The target was an antibiotic biosynthesis monooxygenase from Cyanophyceae.

Target sequence: MPEKLTLIGRLQAKPGKENALRNALIKLVPLSRAEAGCINYDLHEVLDTPGLFLLYENWTDRAALDLHFSLPHSQEFASITLDLLAEPLQVIAMRKITPPVSLNH

Starting minibinder: SLEERLQKRLEELLEEAMTGDPFKAKEEFEAFKKENAEILKRNPALFTLAFFVKVAVEKGIKKANQ

Co-folded model of the target and the binder:
């Protein structure tokens, strides 16, 4: 497989903007998942930390991620989050180093 | 680390675009992209933050031109 990308995106809402950020992220998920190059796009809210969200994303290659940022839903989300985030988005790029779980014995 | 320095620089450009002079931020962001083209291609974290800087710069310039 060409250069699959695995990312964690960390987003912390400003105090009072937690629901607005949650709603923007919830709307973004199905739009991102519909992209042909999106392997998964999974939103999590962190327990006991109000307004902290993590996105777990896998993209088929760099071109898939470039296309994602070119799309209106991504550009609209970025514009909205400029007013919602307490701090700049943090992203961790990573690689799976363990084999997949075997489901058939 | 280099990544941490470049991330901090992009955060400064984001702030300049949002609350300062978006034309200055645009000029400095273009210089940043030219100087760091290789690492932006290879580092999704920096590339993603650069995308947010781009949107902030565009929004700031549009607002200033109104």
């Amino acid at each position: 497989m060409p250069e699959k990308l695995t990312l964690i995106g960390r987003l912390q809402a400003k105090p009072g903007k937690e629901n607005a950020l949650r709603n923007a992220l919830i709307k973004l998920v199905p739009l991102s998942r519909a992209e042909a190059g999106c392997i998964n796009y999974d939103l999590h809210e962190v327990l006991d930390t109000p307004g902290l969200f993590l996105l777990y994303e896998n993209w088929t290659d760099r071109a898939a991620l470039d296309l994602h940022f070119s799309l209106p839903h991504s550009q609209e989300f970025a514009s909205i989050t400029l007013d919602l985030l307490a701090e700049p988005l943090q992203v961790i790029a990573m690689r799976k180093i363990t084999p997949p779980v075997s489901l058939n014995h | 680390s280099l990544e941490e320095r470049l991330q901090k620089r992009l955060e400064e450009l984001l702030e300049e675009a949002m609350t300062g002079d978006p034309f200055k931020a645009k000029e400095e962001f273009e210089a940043f992209k030219k100087e760091n083209a290789e690492i932006l291609k290879r580092n999704p974290a920096l590339f993603t933050l650069a995308f947010f800087v781009k949107v902030a710069v565009e929004k700031g310039i549009k607002k200033a031109n109104q």

All structures and binding effects described here were predicted by computation, not measured in experiments.

The first mutant carried P44I, in helix 3 of the binder, and was predicted to impair binding severely. The proline had rested against a hydrophobic patch formed by target L5, L7 and A93. With isoleucine, the model could not place the binder reliably, leaving no contacts to explain the loss. The starting design remained the template, the best design so far and the basis for the next mutant.

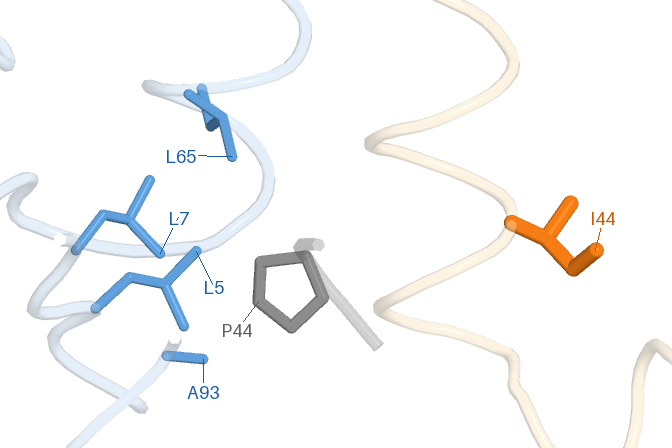
P44I laid onto the template's pose, with the old side chain in gray, the new one in orange and target L5, L7, L65 and A93 in blue. Each close-up shows one of several predicted models, with close polar atoms joined by dashes; the description keeps to bonds found in a majority of the models.

Combining L49R and F52M in helix 3 was expected to leave affinity about the same. Binder L49 had only grazed target P88 and L89, whereas arginine formed a hydrogen bond to the L89 backbone. Methionine kept the contact of F52 with target A78 but lost that with L89. A gain and a loss may have cancelled, and neither mutation was kept.

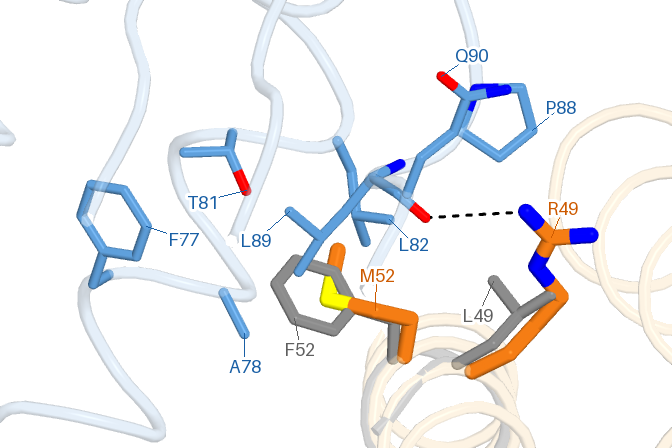
L49R and F52M, with target residues including A78, P88 and L89.

A mutant with Q7H in helix 1 and A45F in helix 3 was less likely to bind, by the model, and was set aside. Position 7 made no lasting contact with either side chain. Phenylalanine at 45 lay against target V91, as alanine had, so the larger ring found no new partner. These contacts did not account for the decline.

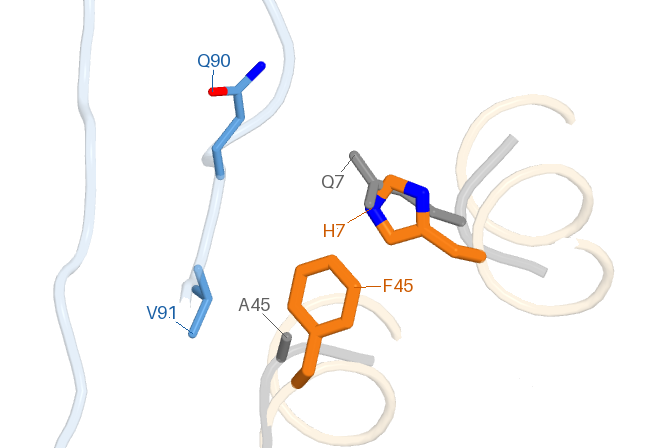
Q7H and A45F, with target Q90 and V91.

Together, the helix 3 mutations A45Q and E58K were expected to enhance affinity. Where alanine had touched only target V91, glutamine lay against Q90 and V91 and hydrogen-bonded to the backbone of L89 and V91. A side-chain amide can both donate and accept hydrogen bonds, which suits exposed backbone along a strand. Position 58 went from no stable contact to brushing target Q75, so glutamine seemed the likelier contributor, although it was not tested alone. This mutant became the template.

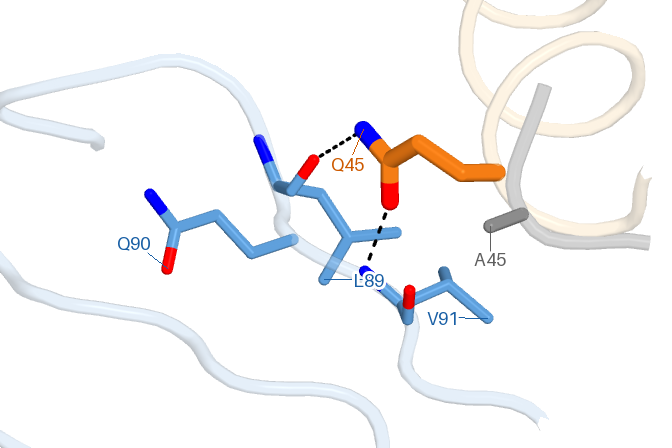
A45Q beside target L89, Q90 and V91.

On the new template, P44I was predicted to reduce affinity sharply. Proline had contacted target L7 and A93, but the mutant had no dependable bound arrangement from which to read a cause. Proline was retained.

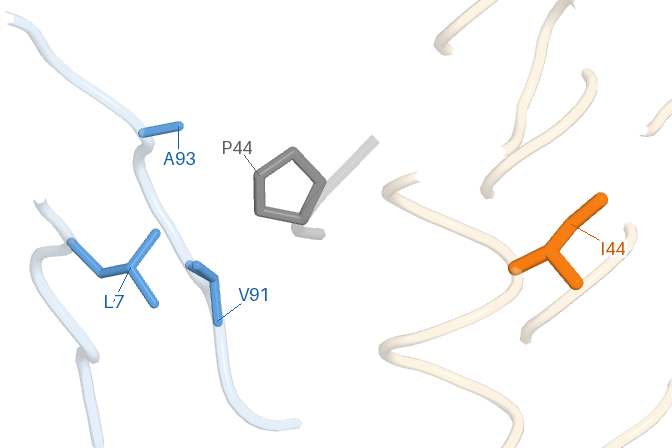
P44I superimposed on the template's pose, near target L7, V91 and A93.

The model rated a mutant bearing F52Y and K59H, both in helix 3, far less likely to bind. Tyrosine preserved the contacts with target A78 and L89. Histidine settled against target L82, giving up the lysine's salt bridge to D83 and its hydrogen bond to the S79 backbone. The binder also shifted, separating its P44 from target L7 and A93 and its F51 from target S74. Either the added hydroxyl or the loss of the long, charged lysine could have been responsible, and both mutations were discarded.

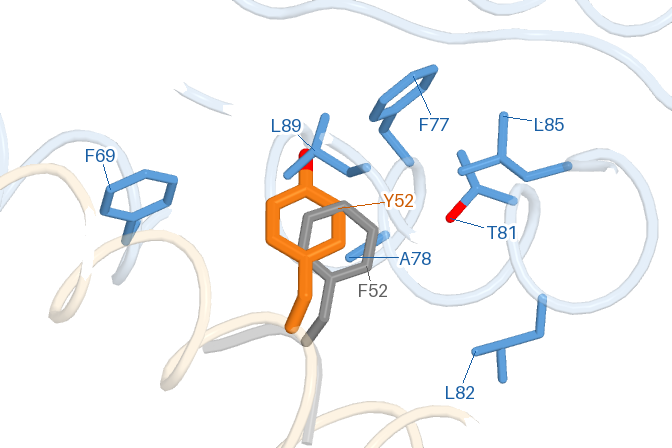
F52Y among target residues including A78, L82 and L89.

R42S in helix 2, paired with P44R, had little predicted effect on binding. Position 42 skimmed target R62 before and after. Arginine at 44 contacted target L65 and A93 and formed a salt bridge with D66, but it also brought a positive charge close to that of R62. Elsewhere, binder L49 and F52 gained contacts while Q45 and F47 lost some. The changes appeared to balance, and the template stood.

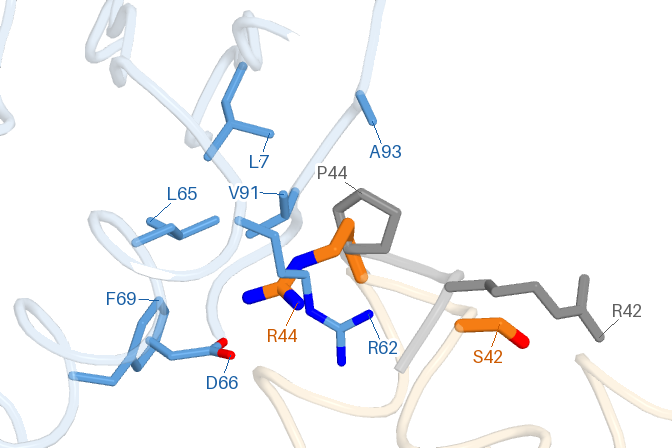
R42S and P44R, with target residues including R62, L65, D66 and A93.

The single mutation F51K was expected to reduce affinity greatly. From the middle of helix 3, the phenylalanine had touched target F69, S74, Q75 and A78. Lysine reached only F69, and binder F47 lost its contact with target L65. A slender, charged side chain probably could not replace a broad nonpolar ring in this site, so F51 stayed.

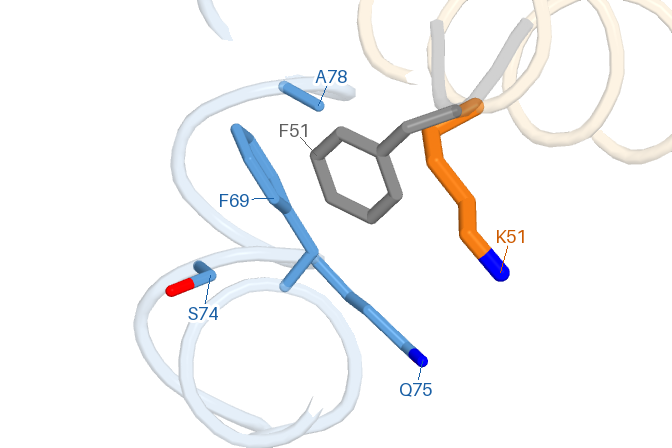
F51K with target F69, S74, Q75 and A78.

A large predicted loss of affinity followed Q45P and A56K in helix 3. Proline contacted target V91 and A93 but could not supply the glutamine's hydrogen bonds to the target backbone. Lysine at 56 lay against target L82, as alanine had, placing a charge beside a hydrophobic residue. Either change might have been costly, and neither was carried forward.

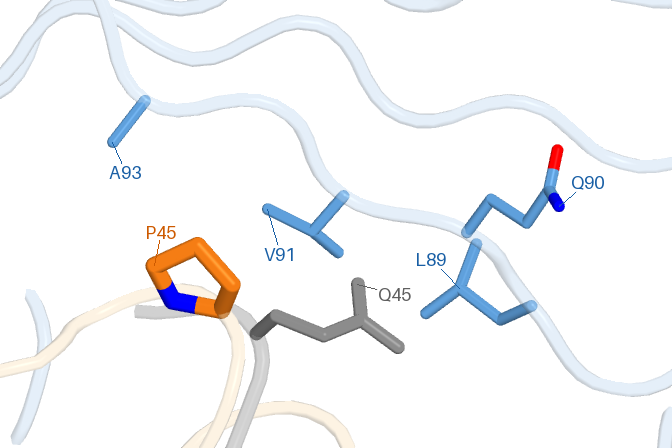
Q45P near target L89, Q90, V91 and A93.

Introducing M18F in helix 1 and K41W in helix 2 was predicted to impair binding markedly. Phenylalanine kept the methionine's contact with target L82 and added D83. Tryptophan preserved the backbone hydrogen bond from position 41 to target R62 and also leaned against that residue. The added contacts did not explain the result, though large rings may have been poorly accommodated. The template was unchanged.

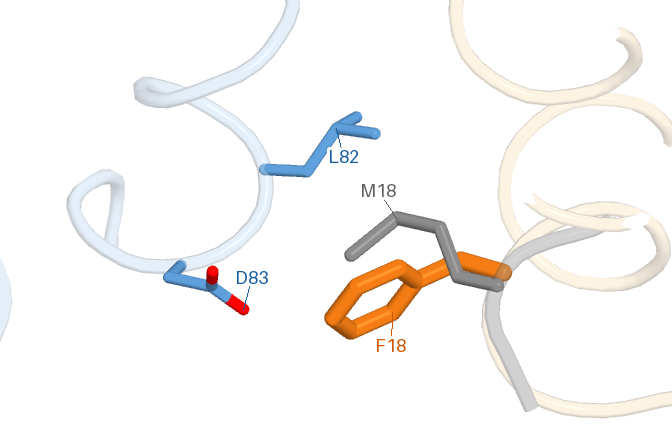
M18F beside target L82 and D83.

With F47M in helix 3, the binder was about as likely to bind as before, by the model. Methionine covered target R62, L65 and F69, as phenylalanine had, and also reached D66. A flexible nonpolar chain thus seemed an adequate substitute for the ring, but it offered no clear advantage and was not adopted.

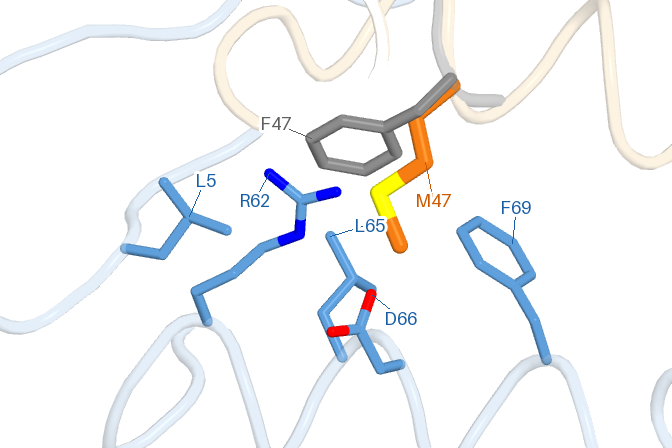
F47M with target L5, R62, L65, D66 and F69.

The next mutant joined E11D in helix 1 to P44I and was expected to reduce affinity steeply. In the template, E11 had touched target P88, and P44 had touched L7 and A93. The mutant could not be positioned with confidence and was dropped. P44I alone had behaved the same way on this template, so the result said little about E11D.

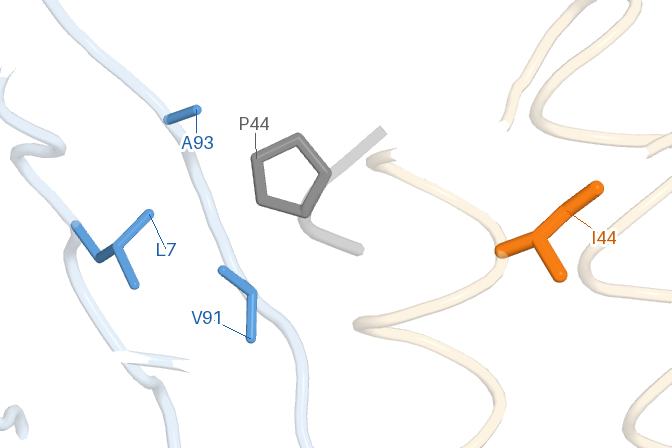
P44I overlaid on the template's pose, with target L7, V91 and A93.

E35K in helix 2, together with the reversion Q45A, was predicted to impair binding. Neither residue at 35 engaged the target consistently. Alanine at 45 still touched target V91 but lost Q90 and the hydrogen bonds to the backbone, while binder P44 gained a contact with target L5. This supported the inference that the glutamine's hydrogen bonds mattered, although an effect of the charge reversal at 35 could not be excluded. The template kept E35 and Q45.

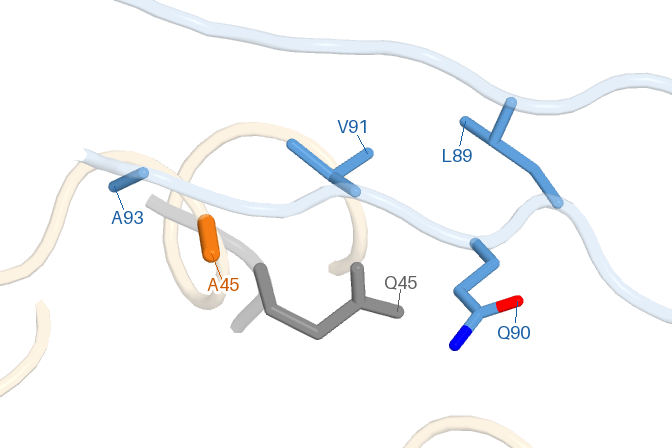
Q45A near target L89, Q90, V91 and A93.

By the model, K59T made the binder less likely to bind. Lysine had extended from helix 3 to form a salt bridge with target D83 and a hydrogen bond with the S79 backbone. The short, neutral threonine made only glancing contact with S79 and L82, suggesting that reach, positive charge or both were useful here. Lysine was retained.

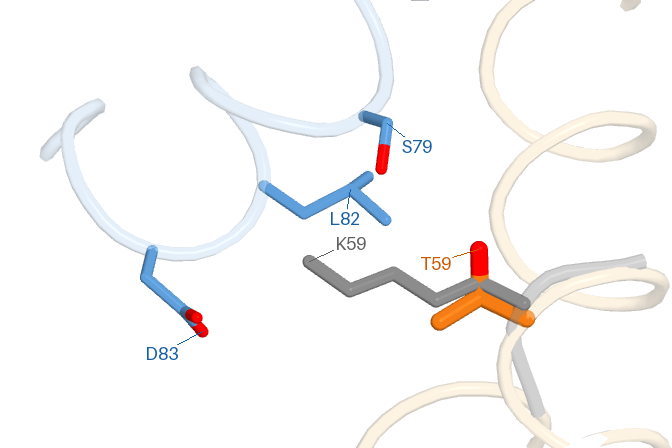
K59T with target S79, L82 and D83.

The pairing of M18K in helix 1 and T48V in helix 3 was predicted to improve binding. Lysine maintained the contact with target L82 and added a hydrogen bond to its backbone. Valine, similar in shape to threonine but with a methyl in place of the hydroxyl, kept target F69 and V91 and gained L89, all of them nonpolar. Binder F47 lost its contact with target L65. Either mutation could have supplied the benefit, and both entered the template.

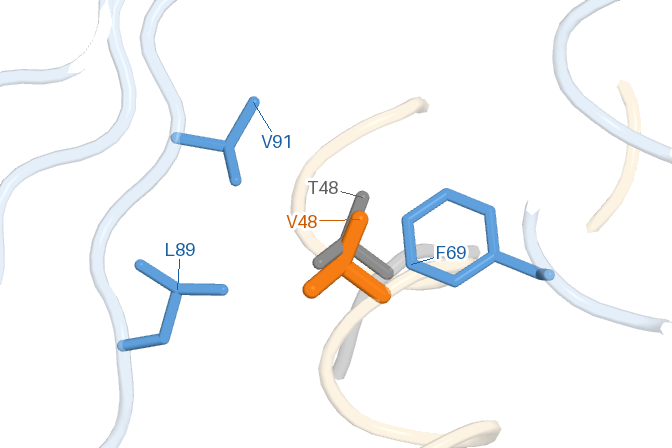
T48V among target F69, L89 and V91.

Made on this template, P44I was expected to enhance affinity. Proline had by now contacted only target A93, whereas isoleucine reached L5, L7, R62 and L65, a largely hydrophobic surface suited to a branched aliphatic chain. The same mutation had been strongly unfavorable on the preceding template, which lacked only M18K and T48V. Those changes may have seated the binder differently, position 48 being one helical turn from 44, but the earlier mutants offered no reliable structures for comparison. I44 was carried forward.

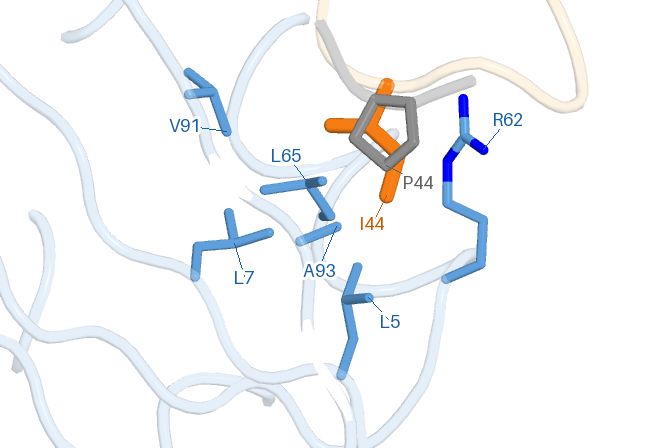
P44I with target residues including L5, L7, R62 and L65.

E11D in helix 1 and L40I in helix 2 left predicted affinity essentially unchanged. Before and after, position 11 only brushed target P88 and position 40 only brushed target R62. Conservative changes at such marginal contacts apparently mattered little, and neither was kept.

The best design overall carried M18K, P44I, A45Q, T48V and E58K. It was far more likely to bind than the starting design, by the model, and its interface was predicted with confidence.

Final minibinder: SLEERLQKRLEELLEEAKTGDPFKAKEEFEAFKKENAEILKRNIQLFVLAFFVKVAVKKGIKKANQ

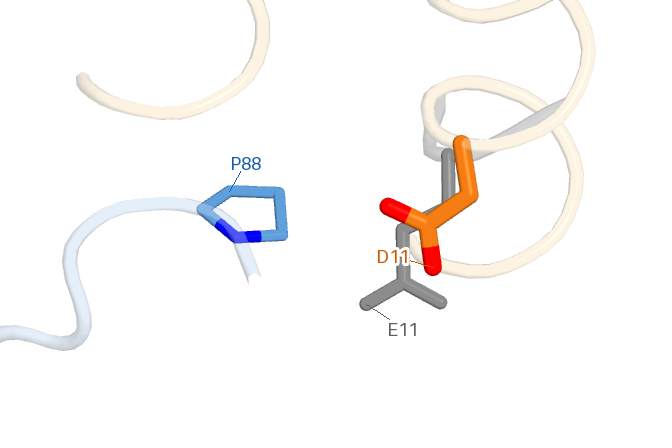
E11D beside target P88.



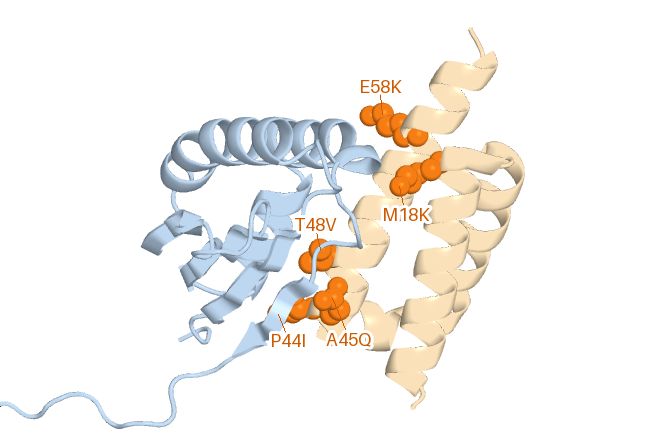
The whole final complex, with the target in pale blue, the binder in pale orange and the side chains that differ from the start as orange spheres.

Against this target, the predictions favored an interface carried mainly by binder helix 3, with a nonpolar center. That meant an aromatic ring at 51 against target F69, S74, Q75 and A78, valine at 48 against F69, L89 and V91, and either phenylalanine or methionine at 47. Binder F52, V55 and A56 extended this surface across target L89, A78, S79 and L82. Isoleucine at 44 suited the patch around target L5, L7 and L65, but only once K18 and V48 were present.

Around that center, the predictions favored polar side chains long enough to reach the target backbone: glutamine at 45 for L89 and V91, lysine at 59 for S79, near the acidic D83, and possibly lysine at 18 for L82, despite the nearby like charge of target K14. They disfavored lysine at 51 and threonine at 59. Mutants that removed Q45, combined Y52 with H59, or placed large rings at both 18 and 41 were also predicted to bind less well, although in those pairs the cost could not be assigned to one mutation.